The target was a DUF3303 domain-containing protein from Paraburkholderia.

Target sequence: MSAAHRIHDAPHTISDDGSAPRAGIANSDWRRAMKFIVQWNGLPTAEHSVIERFMKTGGNTPDGVKLLGRWHAIGGLHGFAVVEAEDTRGISALALEWGDLLTMSIFPAMTDEDLGAALGKHLAARSK

Starting minibinder sequence: GYEDVLASFLAEFADESDPQVQFALAELKAAIAEGDPQDILIKHHTLLSIIMQQNDASDPDFKKAVRDLEDALVDYLDEEFS

Computed backbone of the complex, before any changes:
């Protein structure tokens, strides 16, 4: 029997046996890119190490994590970014990469459009 | 499966008596029972963020455990919702 069928971005993309009950409907929904707010804080004692690593790595995000914007607070080791990933494993990798120097907080996030849709569903459900 | 890998991960790396951990885990279990893959992802990352703050992120055993847990989640979602 041949090896498992695999995709480039996830371990399993191929429906098999033609009988898979969900293959045609929800296939892309869970793999939709999710946005995350990444927020960090560091102590002044970590400042040199943070600067050194940032200059060395260019502040690059892991493969599969797209940086949408990043802001650094003036006067401290505090900041935030918005990132996007289809494979959320990269989000954990990002936090682990910096977790020795910075306190990293990661929050799944929605746009105004997403929020409006979620609120519309919420209000409709309450009308019943 | 993912739930077994998660249980082992929490037993080794989480303060399971912490109410924040207990609540986040209960929320994740509810999302799994509902079968909502986006909510499962949200609750997984919420719980994992708490556990990461309870551990040394530079510990190679912890790093590996996080990667294994993330692989198990992706495999689970592919199997159930692809």
């Amino acid at each position: 029997m041949s090896a498992a069928h695999r995709i480039h971005d996830a371990p399993h993309t191929i429906s098999d046996d033609g009988s898979a009950p969900r293959a045609g409907i929800a296939n892309s929904d869970w793999r939709r890119a999710m946005k995350f707010i990444v927020q960090w804080n560091g102590l002044p004692t970590a400042e040199h190490s943070v600067i050194e690593r940032f200059m060395k790595t260019g502040g690059n995000t892991p493969d599969g994590v797209k940086l949408l914007g990043r802001w650094h607070a003036i006067g401290g080791l505090h900041g935030f970014a918005v990132v996007e990933a289809e494979d959320t494993r990269g989000i954990s990798a990002l936090a682990l990469e910096w977790g020795d120097l910075l306190t990293m907080s990661i929050f799944p996030a929605m746009t105004d459009e997403d929020l409006g849709a979620a609120l519309g569903k919420h209000l409709a459900a309450r009308s019943k | 499966g993912y739930e077994d890998v998660l249980a082992s991960f929490l037993a080794e790396f989480a303060d399971e008596s912490d109410p924040q951990v207990q609540f986040a885990l209960a929320e994740l279990k509810a999302a799994i029972a509902e079968g909502d893959p986006q909510d499962i992802l949200i609750k997984h990352h919420t719980l994992l963020s708490i556990i990461m703050q309870q551990n040394d992120a530079s510990d190679p055993d912890f790093k590996k455990a996080v990667r294994d847990l993330e692989d198990a989640l992706v495999d689970y979602l592919d199997e159930e919702f692809s």

Every structure and binding outcome described here was predicted by computation, and none was measured.

The first round made the mutation Lys63→Phe in helix 4 of the binder, and predicted affinity fell. Lysine had only grazed the target's Leu96. With phenylalanine, the binder could not be placed reliably on the target, so there were no new contacts to interpret. The starting design remained the parent sequence, the best so far and the basis for the next mutation.

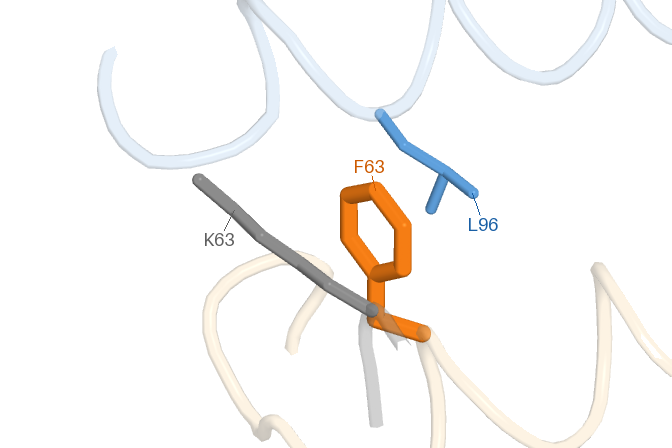
Lys63→Phe beside the target's Leu96, with the old side chain in gray, the new one in orange and target residues in blue. These views use one predicted model apiece and draw its polar contacts as dashes; some don't hold up in repeat predictions, and the text doesn't count them.

Round two tried Phe62→Thr, one position earlier, which also lowered predicted affinity. Phenylalanine had brushed the target's Leu96, while threonine made no lasting contact. Some contacts appeared elsewhere, but the binder's Gln38 lost its hydrogen bond to the backbone of the target's Trp30. Since the ring had touched the target so lightly, it may have mattered more for supporting the binder's own fold.

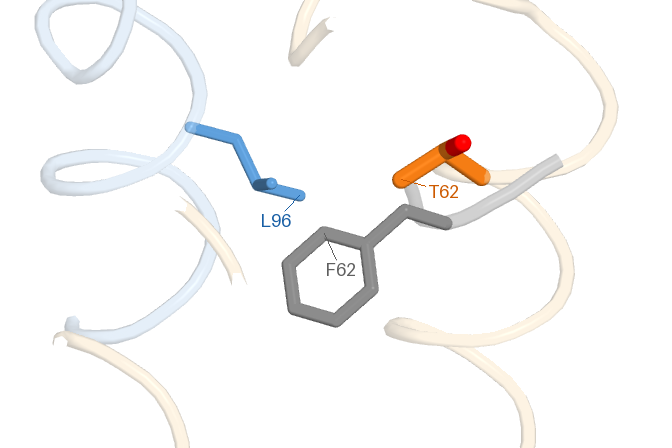
Phe62→Thr near the target's Leu96.

With Phe62→Ser in round three, predicted affinity again fell below that of the parent sequence. No dependable model of the complex emerged. Serine, like threonine, is small and polar, so both results suggested a need for hydrophobic bulk at this position. Neither mutation was kept.

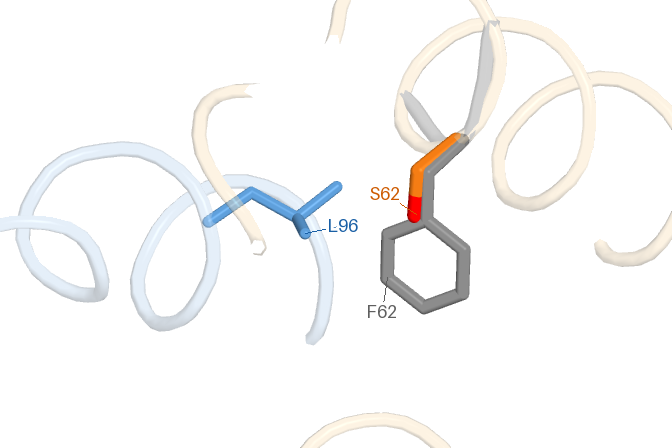
Phe62→Ser near the target's Leu96, with the variant superimposed on the parent sequence's pose.

Round four introduced Ala57→Leu in the loop before helix 4, and predicted affinity rose. Alanine had rested against the target's Gly99 alone. Leucine kept that contact and also reached the target's Leu96, so the longer side chain probably helped by covering more of a nonpolar patch on that helix. This variant became the parent sequence.

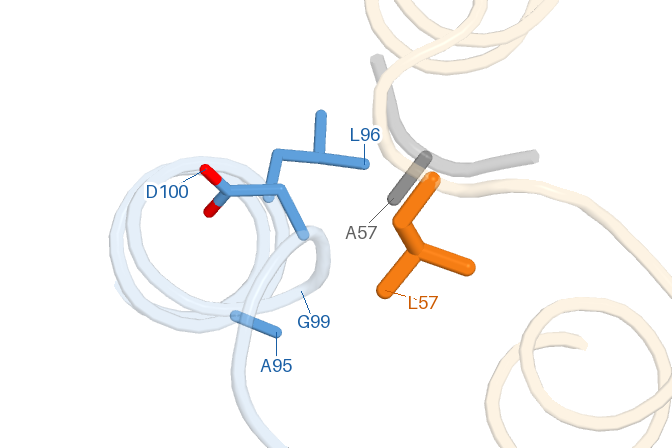
Ala57→Leu with the target's Ala95, Leu96, Gly99 and Asp100.

In round five, Thr46→Ile in helix 3 reduced predicted affinity. Isoleucine packed against the target's Pro108, which threonine had only skimmed, and the binder's Leu41 gained contact with the target's Thr88. The added packing did not explain the decline, and threonine stayed.

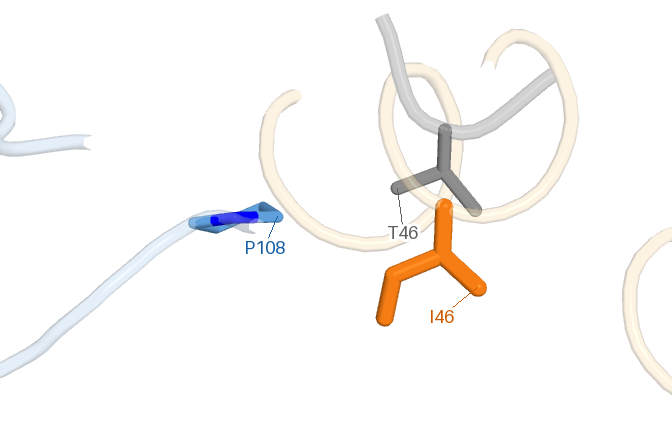
Thr46→Ile next to the target's Pro108.

Lys63→Met followed in round six, and predicted affinity fell sharply. In this parent sequence, lysine lay against the target's Leu96. Methionine touched both that residue and the target's Ser92, but the binder shifted position. Its His45 lost a hydrogen bond to the target's Thr88, and its Met52 came away from the target's Ser92 and Ala95. The local gain apparently cost a better fit elsewhere, and the mutation was dropped.

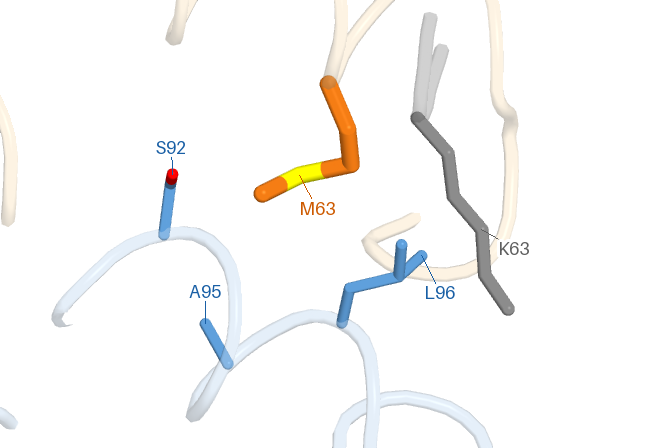
Lys63→Met with the target's Ser92, Ala95 and Leu96.

Round seven tested Asp39→Gln in helix 3, and predicted affinity went down. Neither side chain held a consistent contact with the target. Elsewhere, the binder's Leu41 met the target's Thr88, while its Phe62 left the target's Leu96. These indirect changes offered no clear cause, and aspartate was retained.

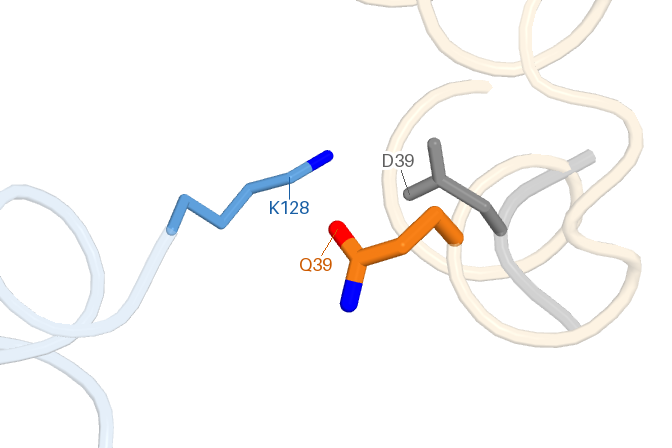
Asp39→Gln shown with the target's Lys128.

Leu77→Lys, in helix 4, brought a fall in predicted affinity in round eight. Both side chains lay against the target's Trp30, but with lysine the binder's Val74 and Asp78 no longer packed there, and Asp78 also lost its hydrogen bond to that tryptophan. A flexible, charged residue seemed less able to hold this cluster together around a large aromatic ring, and leucine stayed.

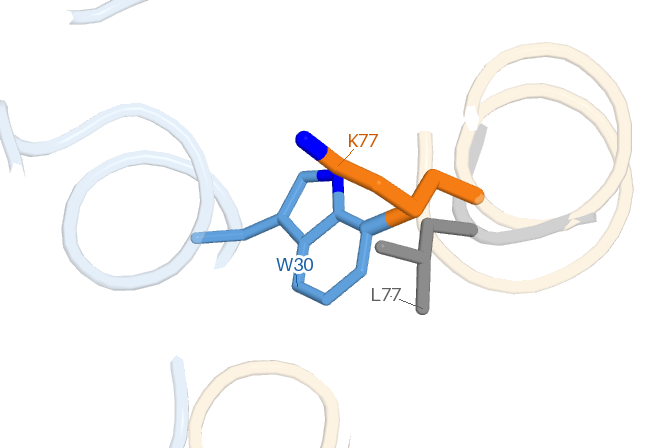
Leu77→Lys beside the target's Trp30.

In round nine the mutation was Glu3→Ala, in helix 1, and predicted affinity rose. Neither residue had a stable contact with the target, and the only change at the interface was a lost hydrogen bond between the binder's Ser82 and the target's Trp30. The contacts therefore did not account for the gain, although alanine favors helices and might have steadied the binder. Ala3 joined Leu57 in the parent sequence.

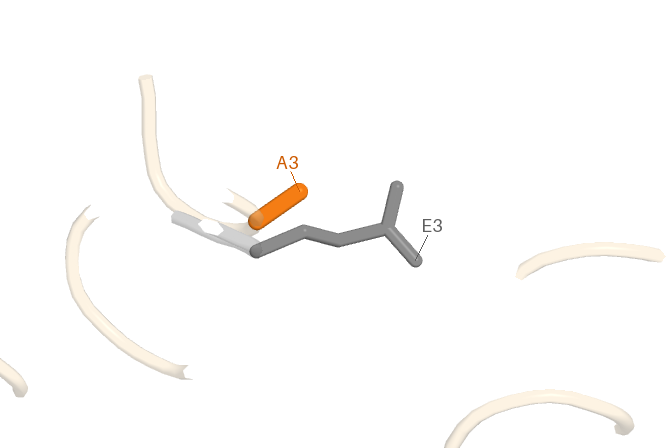
Glu3→Ala, with no target residue near enough to be drawn.

Round ten made the reversion Leu57→Ala, and predicted affinity dropped steeply. Alanine still touched the target's Gly99 but no longer reached Leu96, and the binder's Met52 lost contact with the target's Ser92. This agreed with round four: whether position 3 held glutamate or alanine, the predictions preferred the longer side chain in the loop. Leu57 was kept.

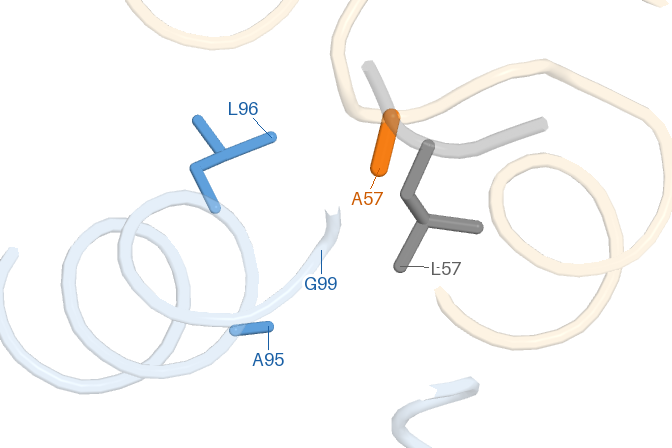
Leu57→Ala with the target's Ala95, Leu96 and Gly99.

Round eleven examined Leu41→Ile in helix 3, which produced a large fall in predicted affinity. Isoleucine preserved leucine's packing against the target's Trp30 and Met34 and added Thr88, while the binder's Glu70 gained contacts with the target's Thr88 and Ser92. However, the binder's Leu57 and Phe62 both parted from the target's Leu96. Moving the side chain's branch closer to the backbone may have changed how this version of the binder sat on the target. The parent sequence was unchanged.

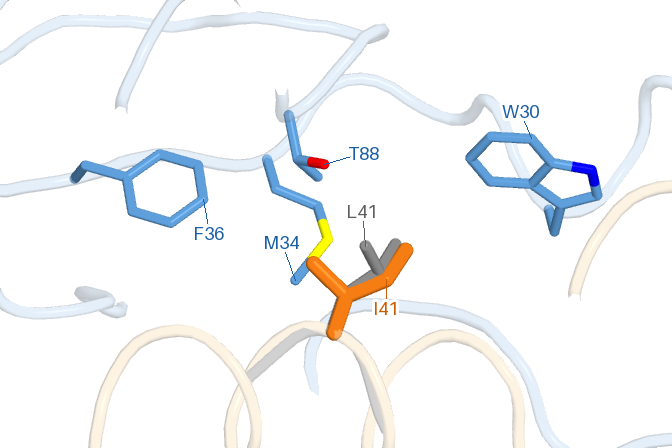
Leu41→Ile with the target's Trp30, Met34, Phe36 and Thr88, the earlier binder superimposed on the new pose.

With Asp71→Tyr in round twelve, predicted affinity fell a long way. From helix 4, aspartate had formed a salt bridge with the target's Arg89. Tyrosine packed against that arginine but offered it no negative charge. The lost charge pair was the likely cause, and new packing between the binder's Glu70 and the target's Ser92 did not compensate. Asp71 remained.

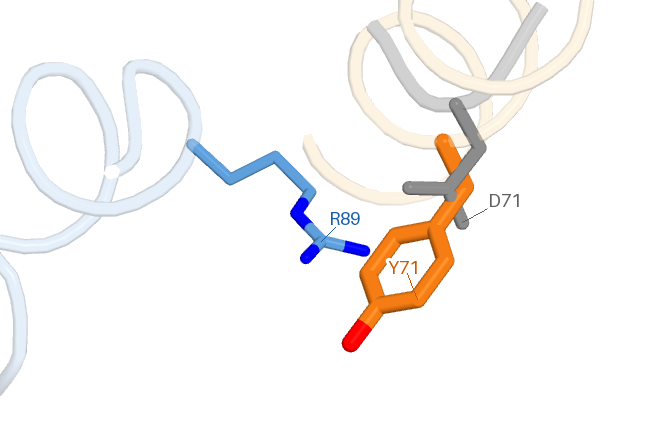
Asp71→Tyr beside the target's Arg89.

Val66→Ile, also in helix 4, lowered predicted affinity in round thirteen. Both residues touched the target's Leu96, but with isoleucine the binder's Met52 and Phe62 lost their contacts with it. New ones formed along a target strand, at Met104, Ile106 and Pro108. Even one extra carbon may have crowded the side chains around Leu96, and valine was retained.

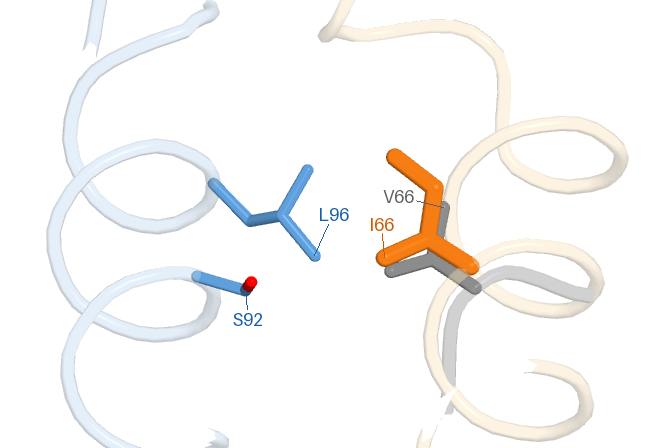
Val66→Ile with the target's Ser92 and Leu96.

Round fourteen placed Gln38→Tyr in helix 3, and predicted affinity fell markedly. Glutamine had made hydrogen bonds to the target's Arg32 and to the backbone of its Trp30. Tyrosine replaced these with packing against the target's Arg32 and Met34. An amide can both donate and accept hydrogen bonds, which probably suited this target loop better than a bulky ring did. The variant was set aside.

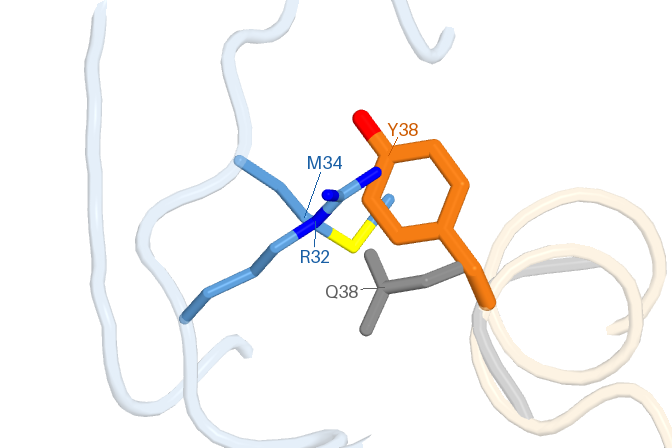
Gln38→Tyr with the target's Arg32 and Met34, the earlier binder overlaid on the new pose.

In round fifteen, Phe62→Trp sent predicted affinity far below that of the parent sequence. Phenylalanine by then packed against the target's Leu96, whereas tryptophan hardly reached it, and the binder's Met52 and Leu57 lost their hold on it too. Taken with the threonine and serine variants, this suggested that bulk alone was not enough, and that the position needed something close to phenylalanine in size and shape. Phe62 stayed.

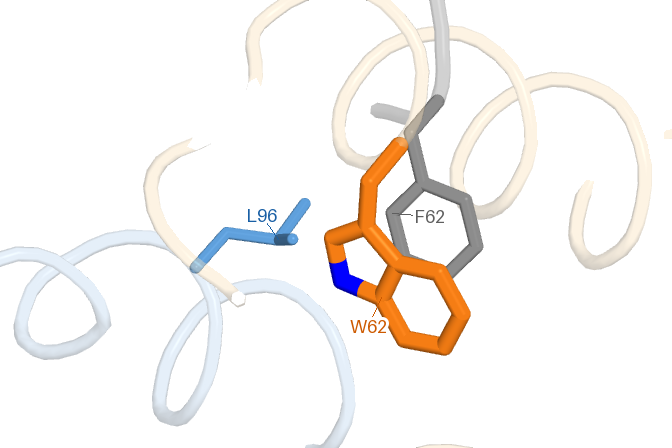
Phe62→Trp near the target's Leu96.

Round sixteen shortened a helix 4 side chain with Glu70→Ala, and the fall in predicted affinity was large. Alanine still touched the target's Arg89 but could not make glutamate's hydrogen bond to the target's Ser92. The binder's Met52 also lost contact with that serine. The polar end of glutamate thus appeared important, and the mutation was not carried forward.

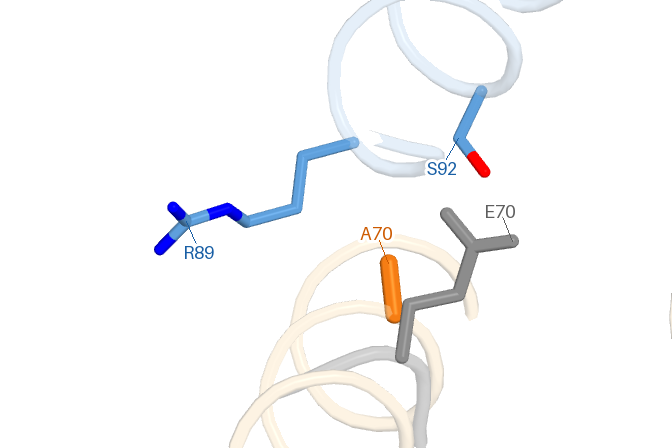
Glu70→Ala with the target's Arg89 and Ser92.

His45→Ile, in helix 3, raised predicted affinity in round seventeen. Histidine had packed against the target's Phe36 and Thr88 and formed a hydrogen bond with the latter. Isoleucine gave up that bond and the Phe36 contact, and settled among the target's Thr88, Ile91, Ile106 and Pro108. Nearby, the binder's Leu41 and His44 gained packing against Thr88, and Leu41 also reached the target's Asp87. An aliphatic side chain probably suited this largely nonpolar surface between helix and strand better than a polar ring. The variant became the parent sequence.

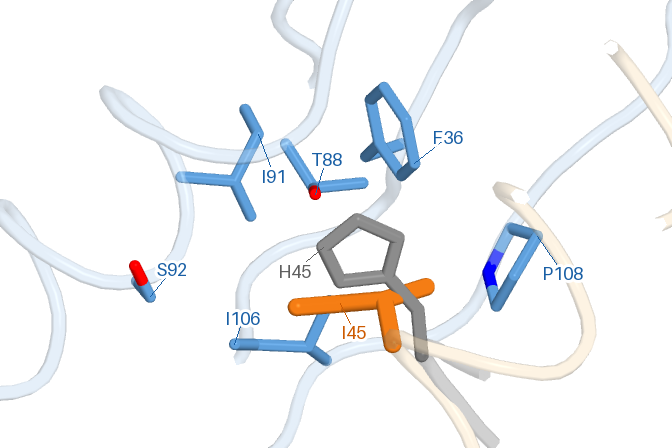
His45→Ile among the target's Phe36, Thr88, Ile91, Ser92, Ile106 and Pro108.

Round eighteen tried Glu70→Phe, and predicted affinity fell steeply. In the new parent sequence, glutamate made hydrogen bonds to the target's Thr88 and Ser92 and lay against Arg89. Phenylalanine kept only packing against Thr88 and Ser92. Contacts also rearranged elsewhere, including a new salt bridge from the binder's Asp36 to the target's Lys121. Since both a small and a large nonpolar replacement had fared badly, glutamate's hydrogen bonding or charge was probably what counted. It was kept.

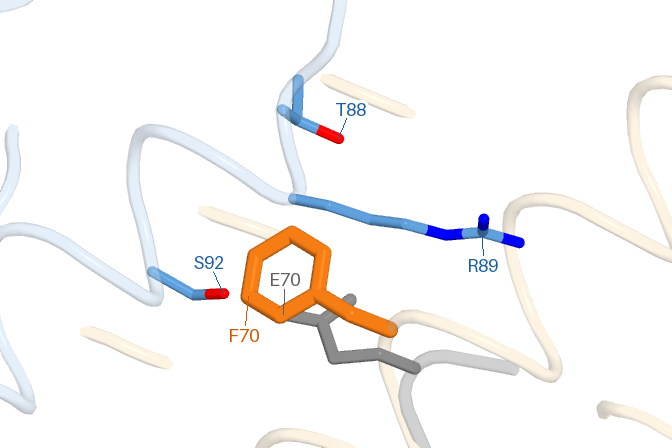
Glu70→Phe with the target's Thr88, Arg89 and Ser92.

Round nineteen repeated Leu41→Ile, now alongside Ile45, and predicted affinity held about level. Isoleucine retained leucine's contacts with the target's Trp30 and Met34 but not those with Asp87 and Thr88. Unlike in round eleven, the packing around the target's Leu96 survived, which may explain the milder result. The cost of this mutation thus depended on the residue one helical turn away. With no gain, Leu41 stayed.

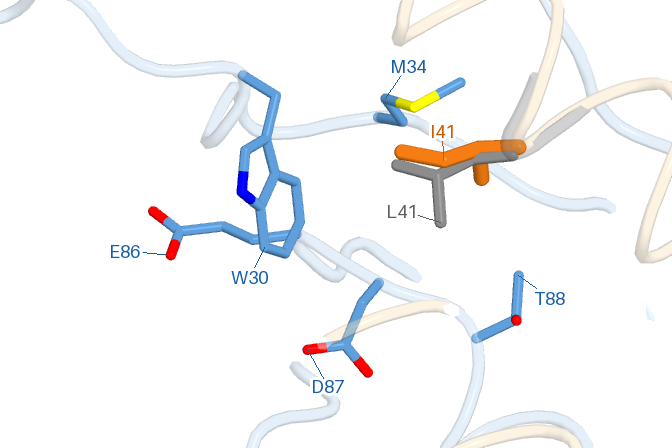
Leu41→Ile with the target's Trp30, Met34, Glu86, Asp87 and Thr88.

The best design overall was the parent sequence from round seventeen, carrying Glu3→Ala, His45→Ile and Ala57→Leu. Its predicted affinity was far above that of the starting design, and its interface was modelled with confidence.

Final sequence: GYADVLASFLAEFADESDPQVQFALAELKAAIAEGDPQDILIKHITLLSIIMQQNDLSDPDFKKAVRDLEDALVDYLDEEFS

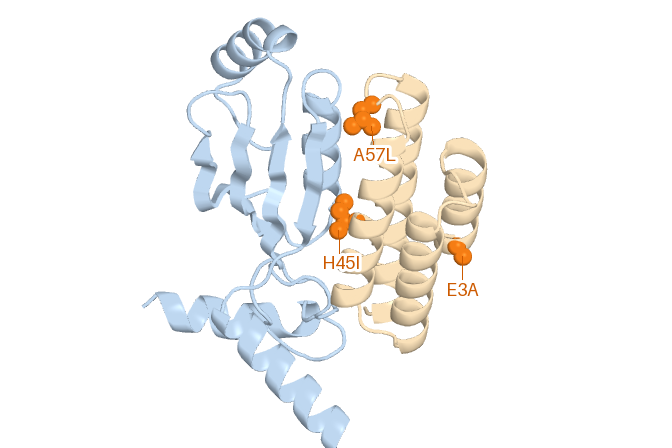
The whole final complex, with the target in pale blue, the binder in pale orange and the side chains that differ from the start as orange spheres.

Against this target, the predictions favored closely fitted hydrophobic side chains in three areas. The target's Leu96 was surrounded by the binder's Met52, Leu57, Phe62, Lys63 and Val66, with leucine preferred over alanine at 57, phenylalanine over smaller and larger residues at 62, and valine over isoleucine at 66. The surface formed by the target's Ile91, Ile106 and Pro108 was better served by isoleucine than histidine at binder position 45. The target's Trp30 was covered by the binder's Pro37, Leu41, Val74, Leu77 and Phe81, with leucine the safer choice at both 41 and 77.

Around that packing, the predictions favored specific polar partners on the binder: glutamine at 38 for the backbone of the target's Trp30, glutamate at 70 for the target's Thr88 and Ser92, and aspartate at 71 for the target's Arg89. Away from the interface they preferred alanine at position 3, for reasons the contacts did not reveal. They disfavored exchanging those polar partners for aromatic rings, trimming Glu70 to alanine, putting lysine at 77, and replacing Lys63 with methionine or phenylalanine. They also weighed against mutations that added contacts in one place while loosening the packing around the target's Leu96.